The starting design is an 87-residue helical minibinder that rests mainly its second and fourth helices against the flagellar secretion chaperone FliS, with its C-terminal tail extending the interface.

FliS sequence: MYTKTGNSAYTAVSLDSQITGATPHQLIVLLYDGAINAMKRAEIYFQSGNIARRGEMISRAINIIDNGLRAGLDHEKGGKIAEELESLYDYISRTLLEANLNKSGEKLPHLIALMTGMAETWQAIAPQQKQVKHG

Starting binder: MEKAEKKLKKLEKKIENIGDDEDDQLKLIIELFSFILKLKKLGVKNEDDEEVVKKIEKIEKEARELIKDNPDLKDAFAELFHLLYPL

In silico complex, binder last:
Amino acid sequence: MYTKTGNSAYTAVSLDSQITGATPHQLIVLLYDGAINAMKRAEIYFQSGNIARRGEMISRAINIIDNGLRAGLDHEKGGKIAEELESLYDYISRTLLEANLNKSGEKLPHLIALMTGMAETWQAIAPQQKQVKHG
Amino acid sequence: MEKAEKKLKKLEKKIENIGDDEDDQLKLIIELFSFILKLKKLGVKNEDDEEVVKKIEKIEKEARELIKDNPDLKDAFAELFHLLYPL
């Protein structure tokens, strides 16, 4: 079965390697964590002056955001919420690109906080597990 | 900032008065999540004003708390997730 194209092929391969133990919600949270970690590493490389690794981490974060989080949005079914989320992703992706081009990491802590808050929003309003401890 | 606080109070009232209609529950969670996203964008616009940012974060946290203890809204949120990220 080789009828995969574009973003669907990329998404399907990534999901196959992770789907064994993750729900769709958990996969989105994993994408957030991946982007956040890449941004944190880029921040370190801004401080150390390692331009090659900085660019690598920024490109990884942008790829996760644009080809994972943005590409997965269903604008017909999600309507205005999908538009609002897309706009936020676009801001983050463009600001990451500008940070690398302008050689300035000043906004990275803000972008990391924004992405972390988004991840917390998804986790905080997801169904809670009730755990009963047995004595 | 007063506009955001007033919106939160209106959402609180809607949640208190929400019945068992799944379509009404979905509309309400969409309105609440849109509000949370707008608060995040407002924080971006006001990033240089620490007092405004902290107040926005407090209102956002309160908005999230309105959902956490409501199983029907959590179920509606799961439906919203599938609308945004279908399989």

Nothing here is measured: structures and outcomes alike are computed. Every swap is in the binder, and each variant is built from and compared with the reference, the best design so far.

## Variant 1

Problem: What is the predicted effect of I30Y on binding?

Solution: Positive, so it becomes the reference. Tyrosine on helix 2 lies against FliS I81, as isoleucine does, while binder K41 loses touch with FliS E84. These contacts leave the gain unexplained.

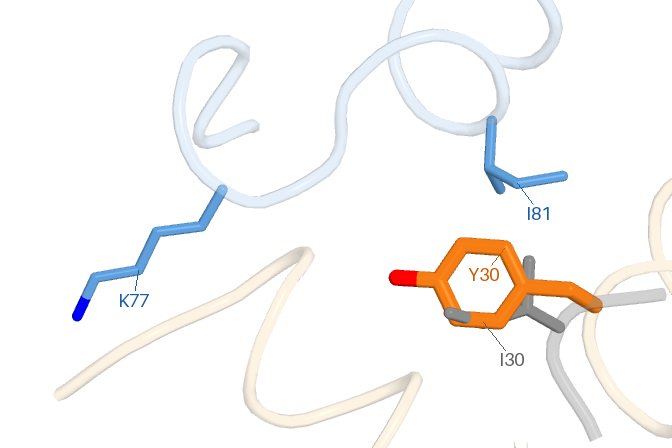
I30Y near FliS K77 and I81, with the old side chain gray, the new one orange and target residues blue. Here and below, any dashes link polar atoms that lie close in one sampled model; the discussion ignores those that don't recur across predictions.

## Variant 2

Problem: What affinity change is expected for L37Q?

Solution: A decrease. Leucine on helix 2 nestles against FliS E84, L85 and M118, whereas glutamine only grazes FliS L88 and M118. A polar amide probably suits this largely greasy patch poorly.

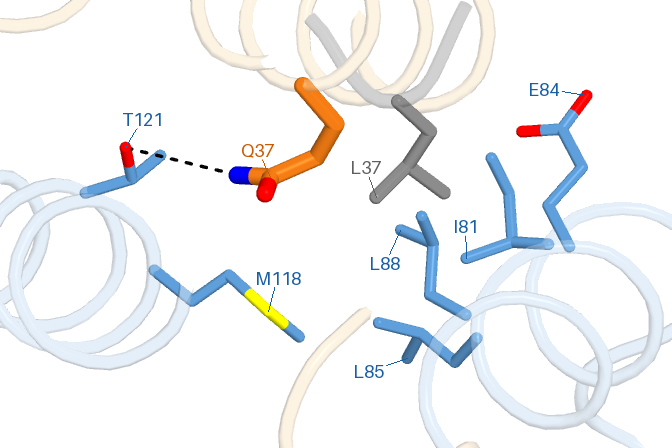
L37Q with FliS E84, L85, L88 and M118.

## Variant 3

Problem: Is L87E predicted to bind more strongly than the reference?

Solution: No, about equally, so leucine stays. The binder's last residue goes from resting on FliS P24 to skimming it, suggesting that this contact matters little.

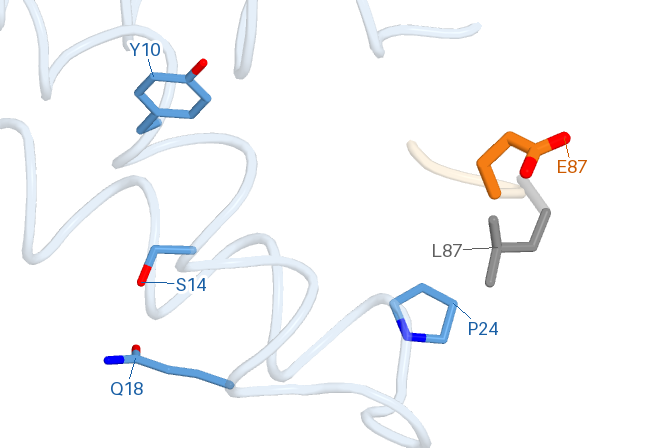
L87E with FliS Q18 and P24.

## Variant 4

Problem: Could E60N weaken the interaction?

Solution: Yes, weaker binding is predicted. Glutamate on helix 3 only brushes FliS G117, and asparagine finds no lasting contact. So faint a touch hardly explains the loss.

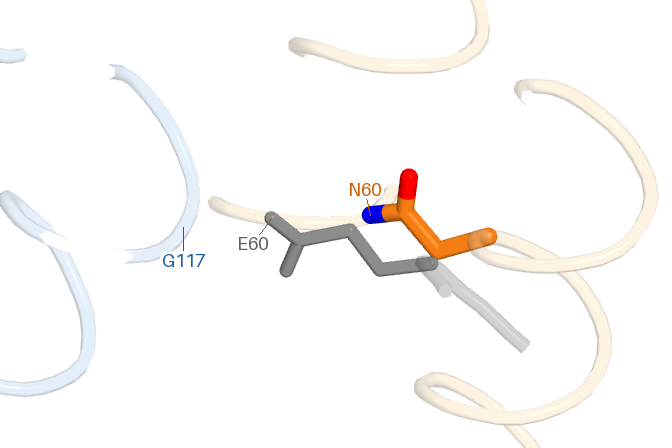
E60N beside FliS G117.

## Variant 5

Problem: Would E57D outcompete the reference for FliS?

Solution: Plausibly not; they are modelled as evenly matched, and the reference stands. Shortening this helix 3 side chain removes only a glancing contact with FliS A113.

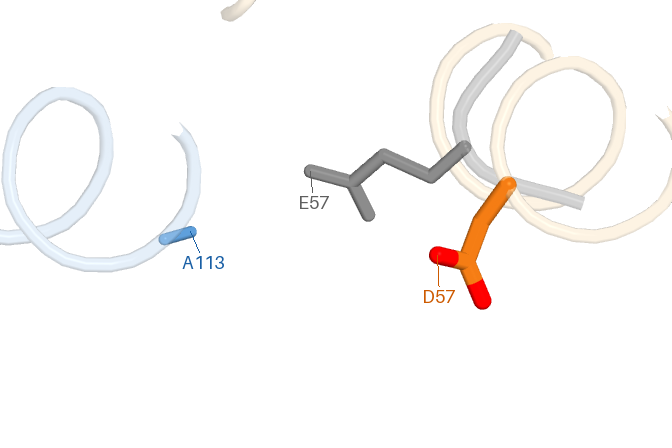
E57D beside FliS A113.

## Variant 6

Problem: Is F33W worth making?

Solution: Probably not; binding is predicted to fall sharply. Phenylalanine on helix 2 sits among FliS I81, L85, M118, T121 and W122. The tryptophan variant cannot be placed reliably on the target, perhaps because its larger ring overfills this space.

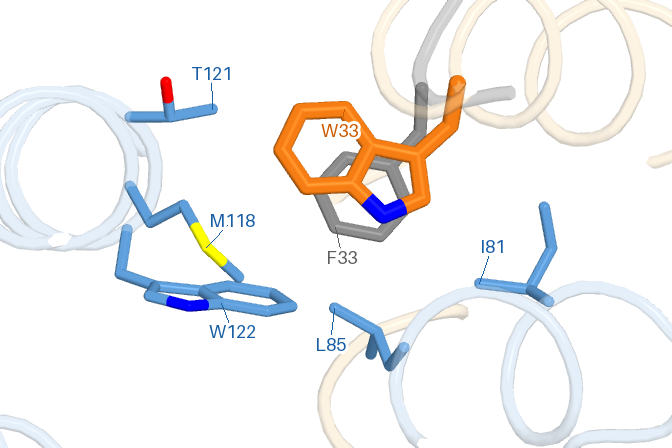
F33W with FliS I81, M118 and W122.

## Variant 7

Problem: What is the computed effect of F77L on binding?

Solution: Strongly positive, and the swap is kept. Leucine on helix 4 retains the ring's contacts with FliS T121, W122 and I125, and binder A78 now also reaches that isoleucine. The smaller hydrophobic side chain may let the helix settle closer.

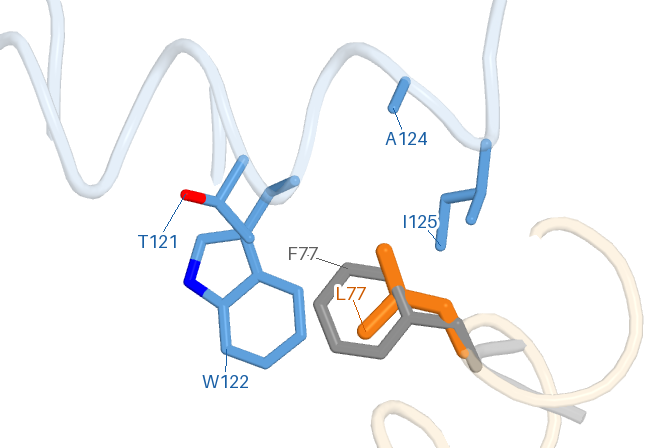
F77L with FliS T121, W122 and I125.

## Variant 8

Problem: How is affinity expected to change with E60I?

Solution: It drops steeply. Isoleucine gives up the faint contact with FliS G117, and binder K40 loses its hydrogen bond to the backbone of FliS L114. Glutamate may help indirectly, perhaps by positioning that lysine.

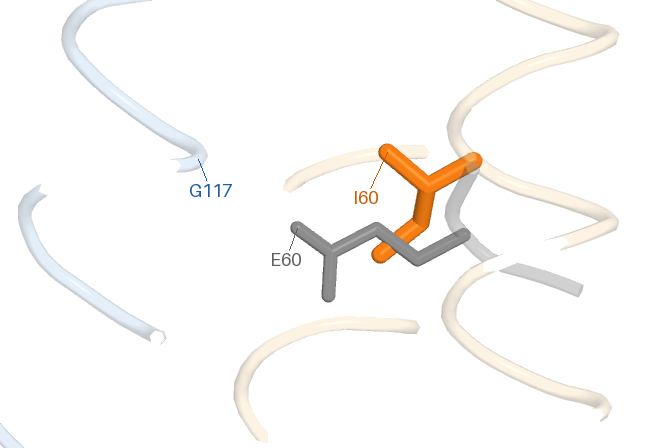
E60I beside FliS G117.

## Variant 9

Problem: Is Y85F a stronger binder than the reference?

Solution: No, it is predicted to be weaker. This tail ring still meets FliS I28, L69, G72 and L73, and adds FliS W122. Without the hydroxyl, however, the hydrogen bonds to the target's Y89 and L69 backbone vanish, which likely outweighs the extra packing.

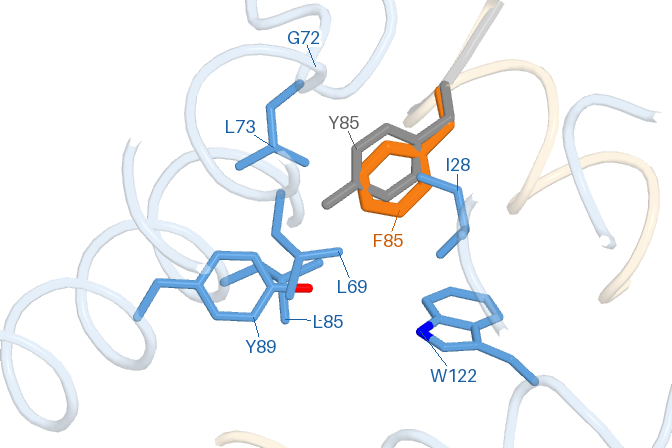
Y85F with FliS I28, L69, Y89 and W122.

## Variant 10

Problem: Could L83F loosen the hold on FliS?

Solution: Unlikely; predicted binding stays similar, and the reference is unchanged. Either side chain leans from helix 4 onto FliS K77, so the ring finds no new partner.

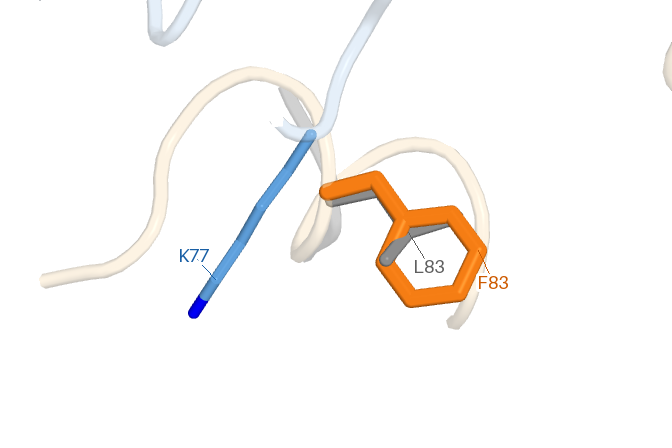
L83F beside FliS K77.

## Variant 11

Problem: Would L37V/K40M/K74D outcompete the reference?

Solution: No, it is predicted to lose by a wide margin. On helix 2, valine keeps FliS E84 but no longer reaches FliS L85. Methionine adds contact with FliS L88 and G117 but cannot make lysine's hydrogen bond to the FliS L114 backbone.

On helix 4, aspartate trades lysine's packing against FliS A124 for glancing contacts. Binder L77 also parts from FliS T121, and binder F81 from FliS I125. No single swap can be blamed.

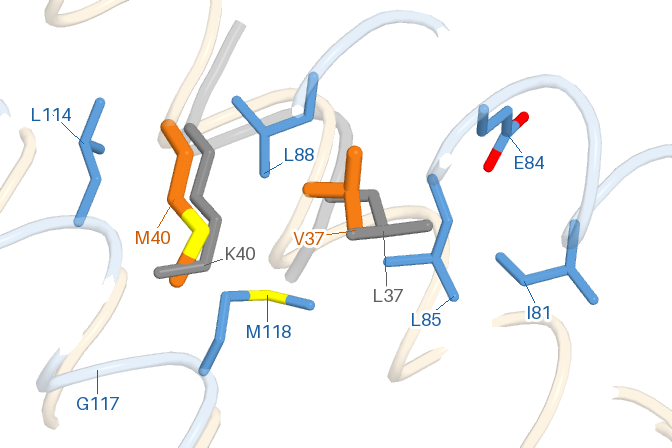
L37V and K40M with FliS E84, L85, L114 and M118.

## Variant 12

Problem: Is F33L worth adopting?

Solution: Probably, yes. A gain in binding is predicted, making this the reference. Leucine keeps FliS I81 and W122 while letting go of FliS M118 and T121. Binder L37 now reaches FliS I81, and binder K41 forms a salt bridge with FliS E84. Together with F33W, this suggests that less bulk here helps helix 2 seat itself.

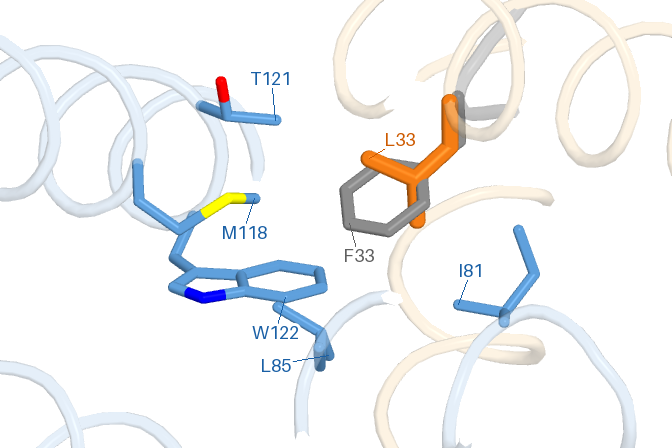
F33L with FliS I81, M118, T121 and W122.

## Variant 13

Problem: What effect on binding is predicted for E60N in the present reference?

Solution: A strongly negative one. The light touch on FliS G117 disappears, as do binder K40's hydrogen bond to FliS L114, binder K41's salt bridge and binder R64's contact with FliS G117. A new hydrogen bond from binder S34 to FliS E84 apparently cannot compensate. Glutamate may support neighboring side chains, though its own contacts do not settle the matter.

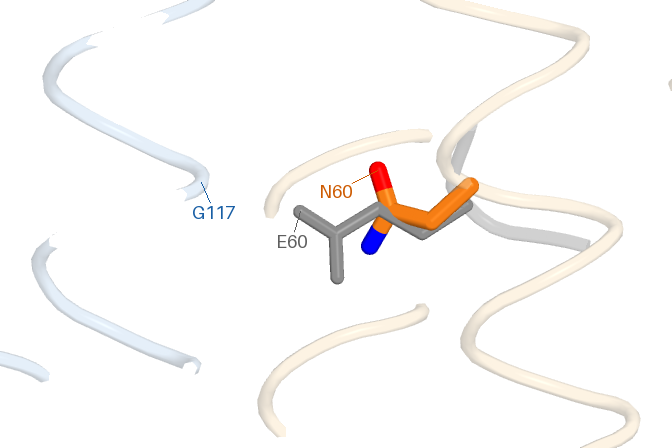
E60N near FliS G117.

## Variant 14

Problem: What is the expected affinity change for Y85H?

Solution: A large decrease. Histidine holds on to FliS I28 alone, losing tyrosine's hydrogen bonds and its packing with FliS L69, G72 and L73. Binder K41's salt bridge also goes. The ring seems too short and polar for this site.

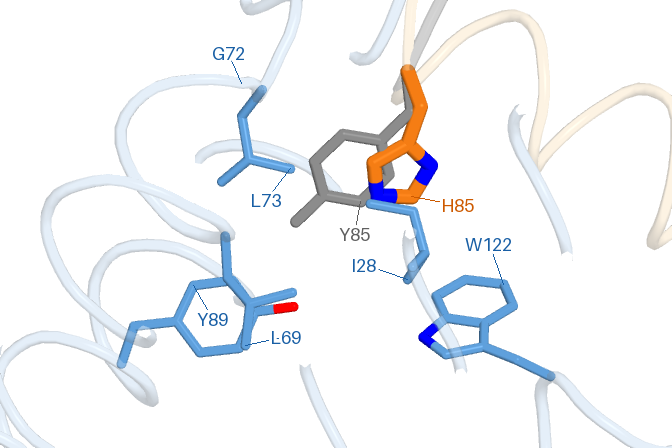
Y85H with FliS I28, L69, L73 and Y89.

## Variant 15

Problem: Is V44I/E47D/L84I predicted to bind more tightly than the reference?

Solution: Yes, and all three swaps carry forward. On helix 2, binder I44 keeps FliS Y91 and adds FliS L114. In the following loop, D47 loses packing against FliS K107 but preserves the salt bridge to it and the hydrogen bond to FliS Y91.

On helix 4, binder I84 sheds the target's L73, G78, A82 and W122, keeping FliS I81 and L85 and the main-chain hydrogen bond with FliS D74. The gain cannot be assigned to any one swap.

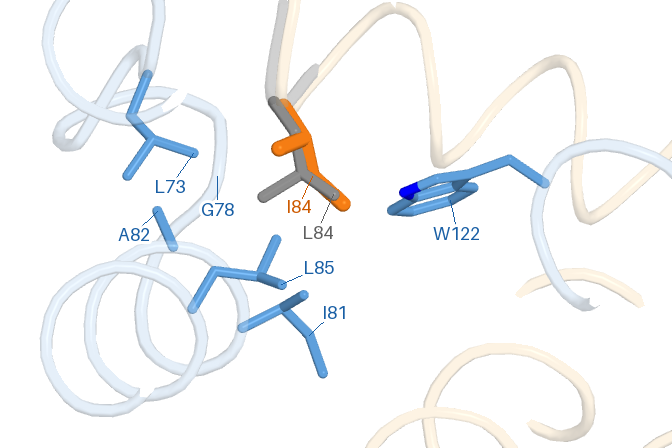
L84I with FliS L73, I81, L85 and W122.

## Variant 16

Problem: Could K40L weaken the interaction?

Solution: Yes, a large loss is predicted. Like lysine, leucine lies against FliS L114 and M118, and binder L37 even gains contact with the latter. But the hydrogen bond to the FliS L114 backbone is gone, as in the variant containing K40M, suggesting that lysine's amino group matters.

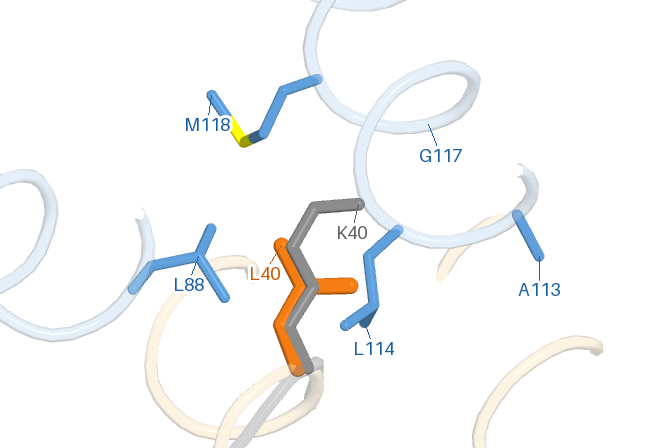
K40L with FliS L114 and M118.

## Variant 17

Problem: Would I84R beat the reference in a contest for FliS?

Solution: No, it is expected to lose heavily. Isoleucine tucks against FliS I81 and L85, while the arginine variant yields no trustworthy arrangement. A long, charged side chain probably fits badly among these hydrophobic residues.

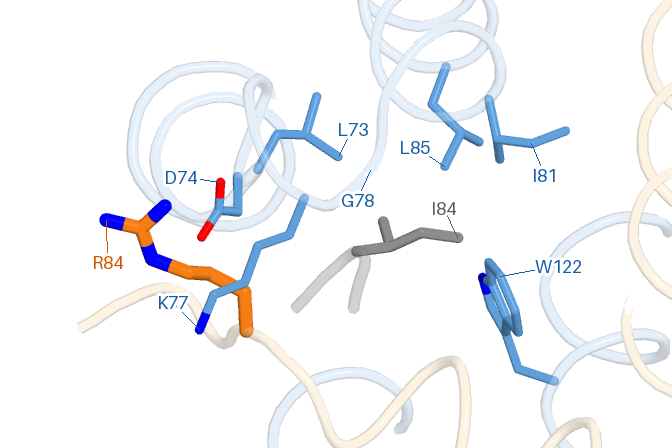
I84R overlaid on the reference's pose, with FliS D74, I81 and L85.

## Variant 18

Problem: Is K74Q worthwhile?

Solution: Not for binding; no change is expected, and lysine stays. Both side chains merely skim the target around A124 and I125, and a new contact between binder I67 and FliS A124 brings no evident benefit.

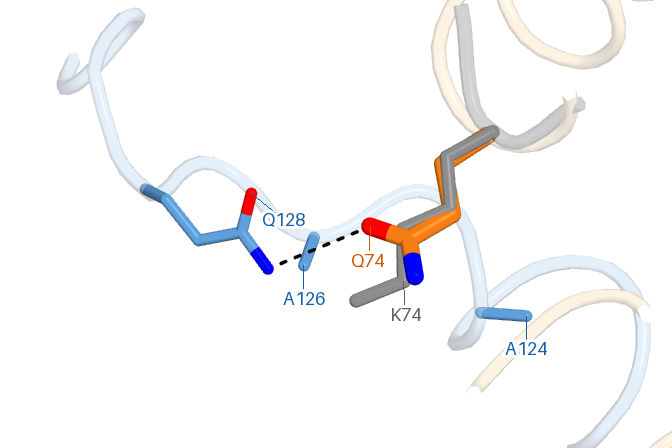
K74Q with FliS A124, A126 and Q128.

## What FliS wants from a binder

The best design carries I30Y/F33L/V44I/E47D/F77L/L84I. Its interface is confidently modelled, and it is predicted to bind far better than the start.

Final binder: MEKAEKKLKKLEKKIENIGDDEDDQLKLIYELLSFILKLKKLGIKNDDDEEVVKKIEKIEKEARELIKDNPDLKDALAELFHLIYPL

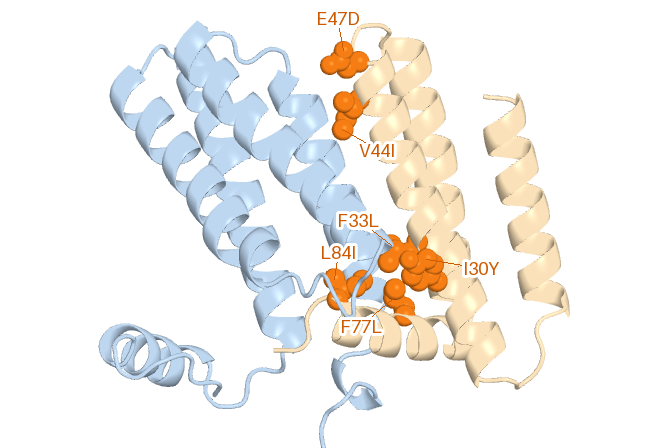
The final complex, with FliS pale blue, the binder pale orange and side chains changed from the start as orange spheres.

The predictions favor moderately sized hydrophobic side chains against the target's I81, L85, W122 and I125: leucine at binder positions 33, 37 and 77, and an aliphatic residue at 84. Tyrosine is preferred to isoleucine at 30, and binder F81, never varied, spreads its ring across FliS P24, H25, I28, W122 and I125. The swaps at 44, 47 and 84 are supported only as a set.

They also favor particular polar groups in the binder: tyrosine at 85 and lysine at 40, both hydrogen bonding to the target's backbone, and glutamate at 60, despite its scant direct contact. Positions 57, 74, 83 and 87 each tolerate the single swap tried. The changes to avoid, by these predictions, are extra bulk at 33, a polar side chain at 37, arginine at 84, and replacement of binder K40, E60 or Y85.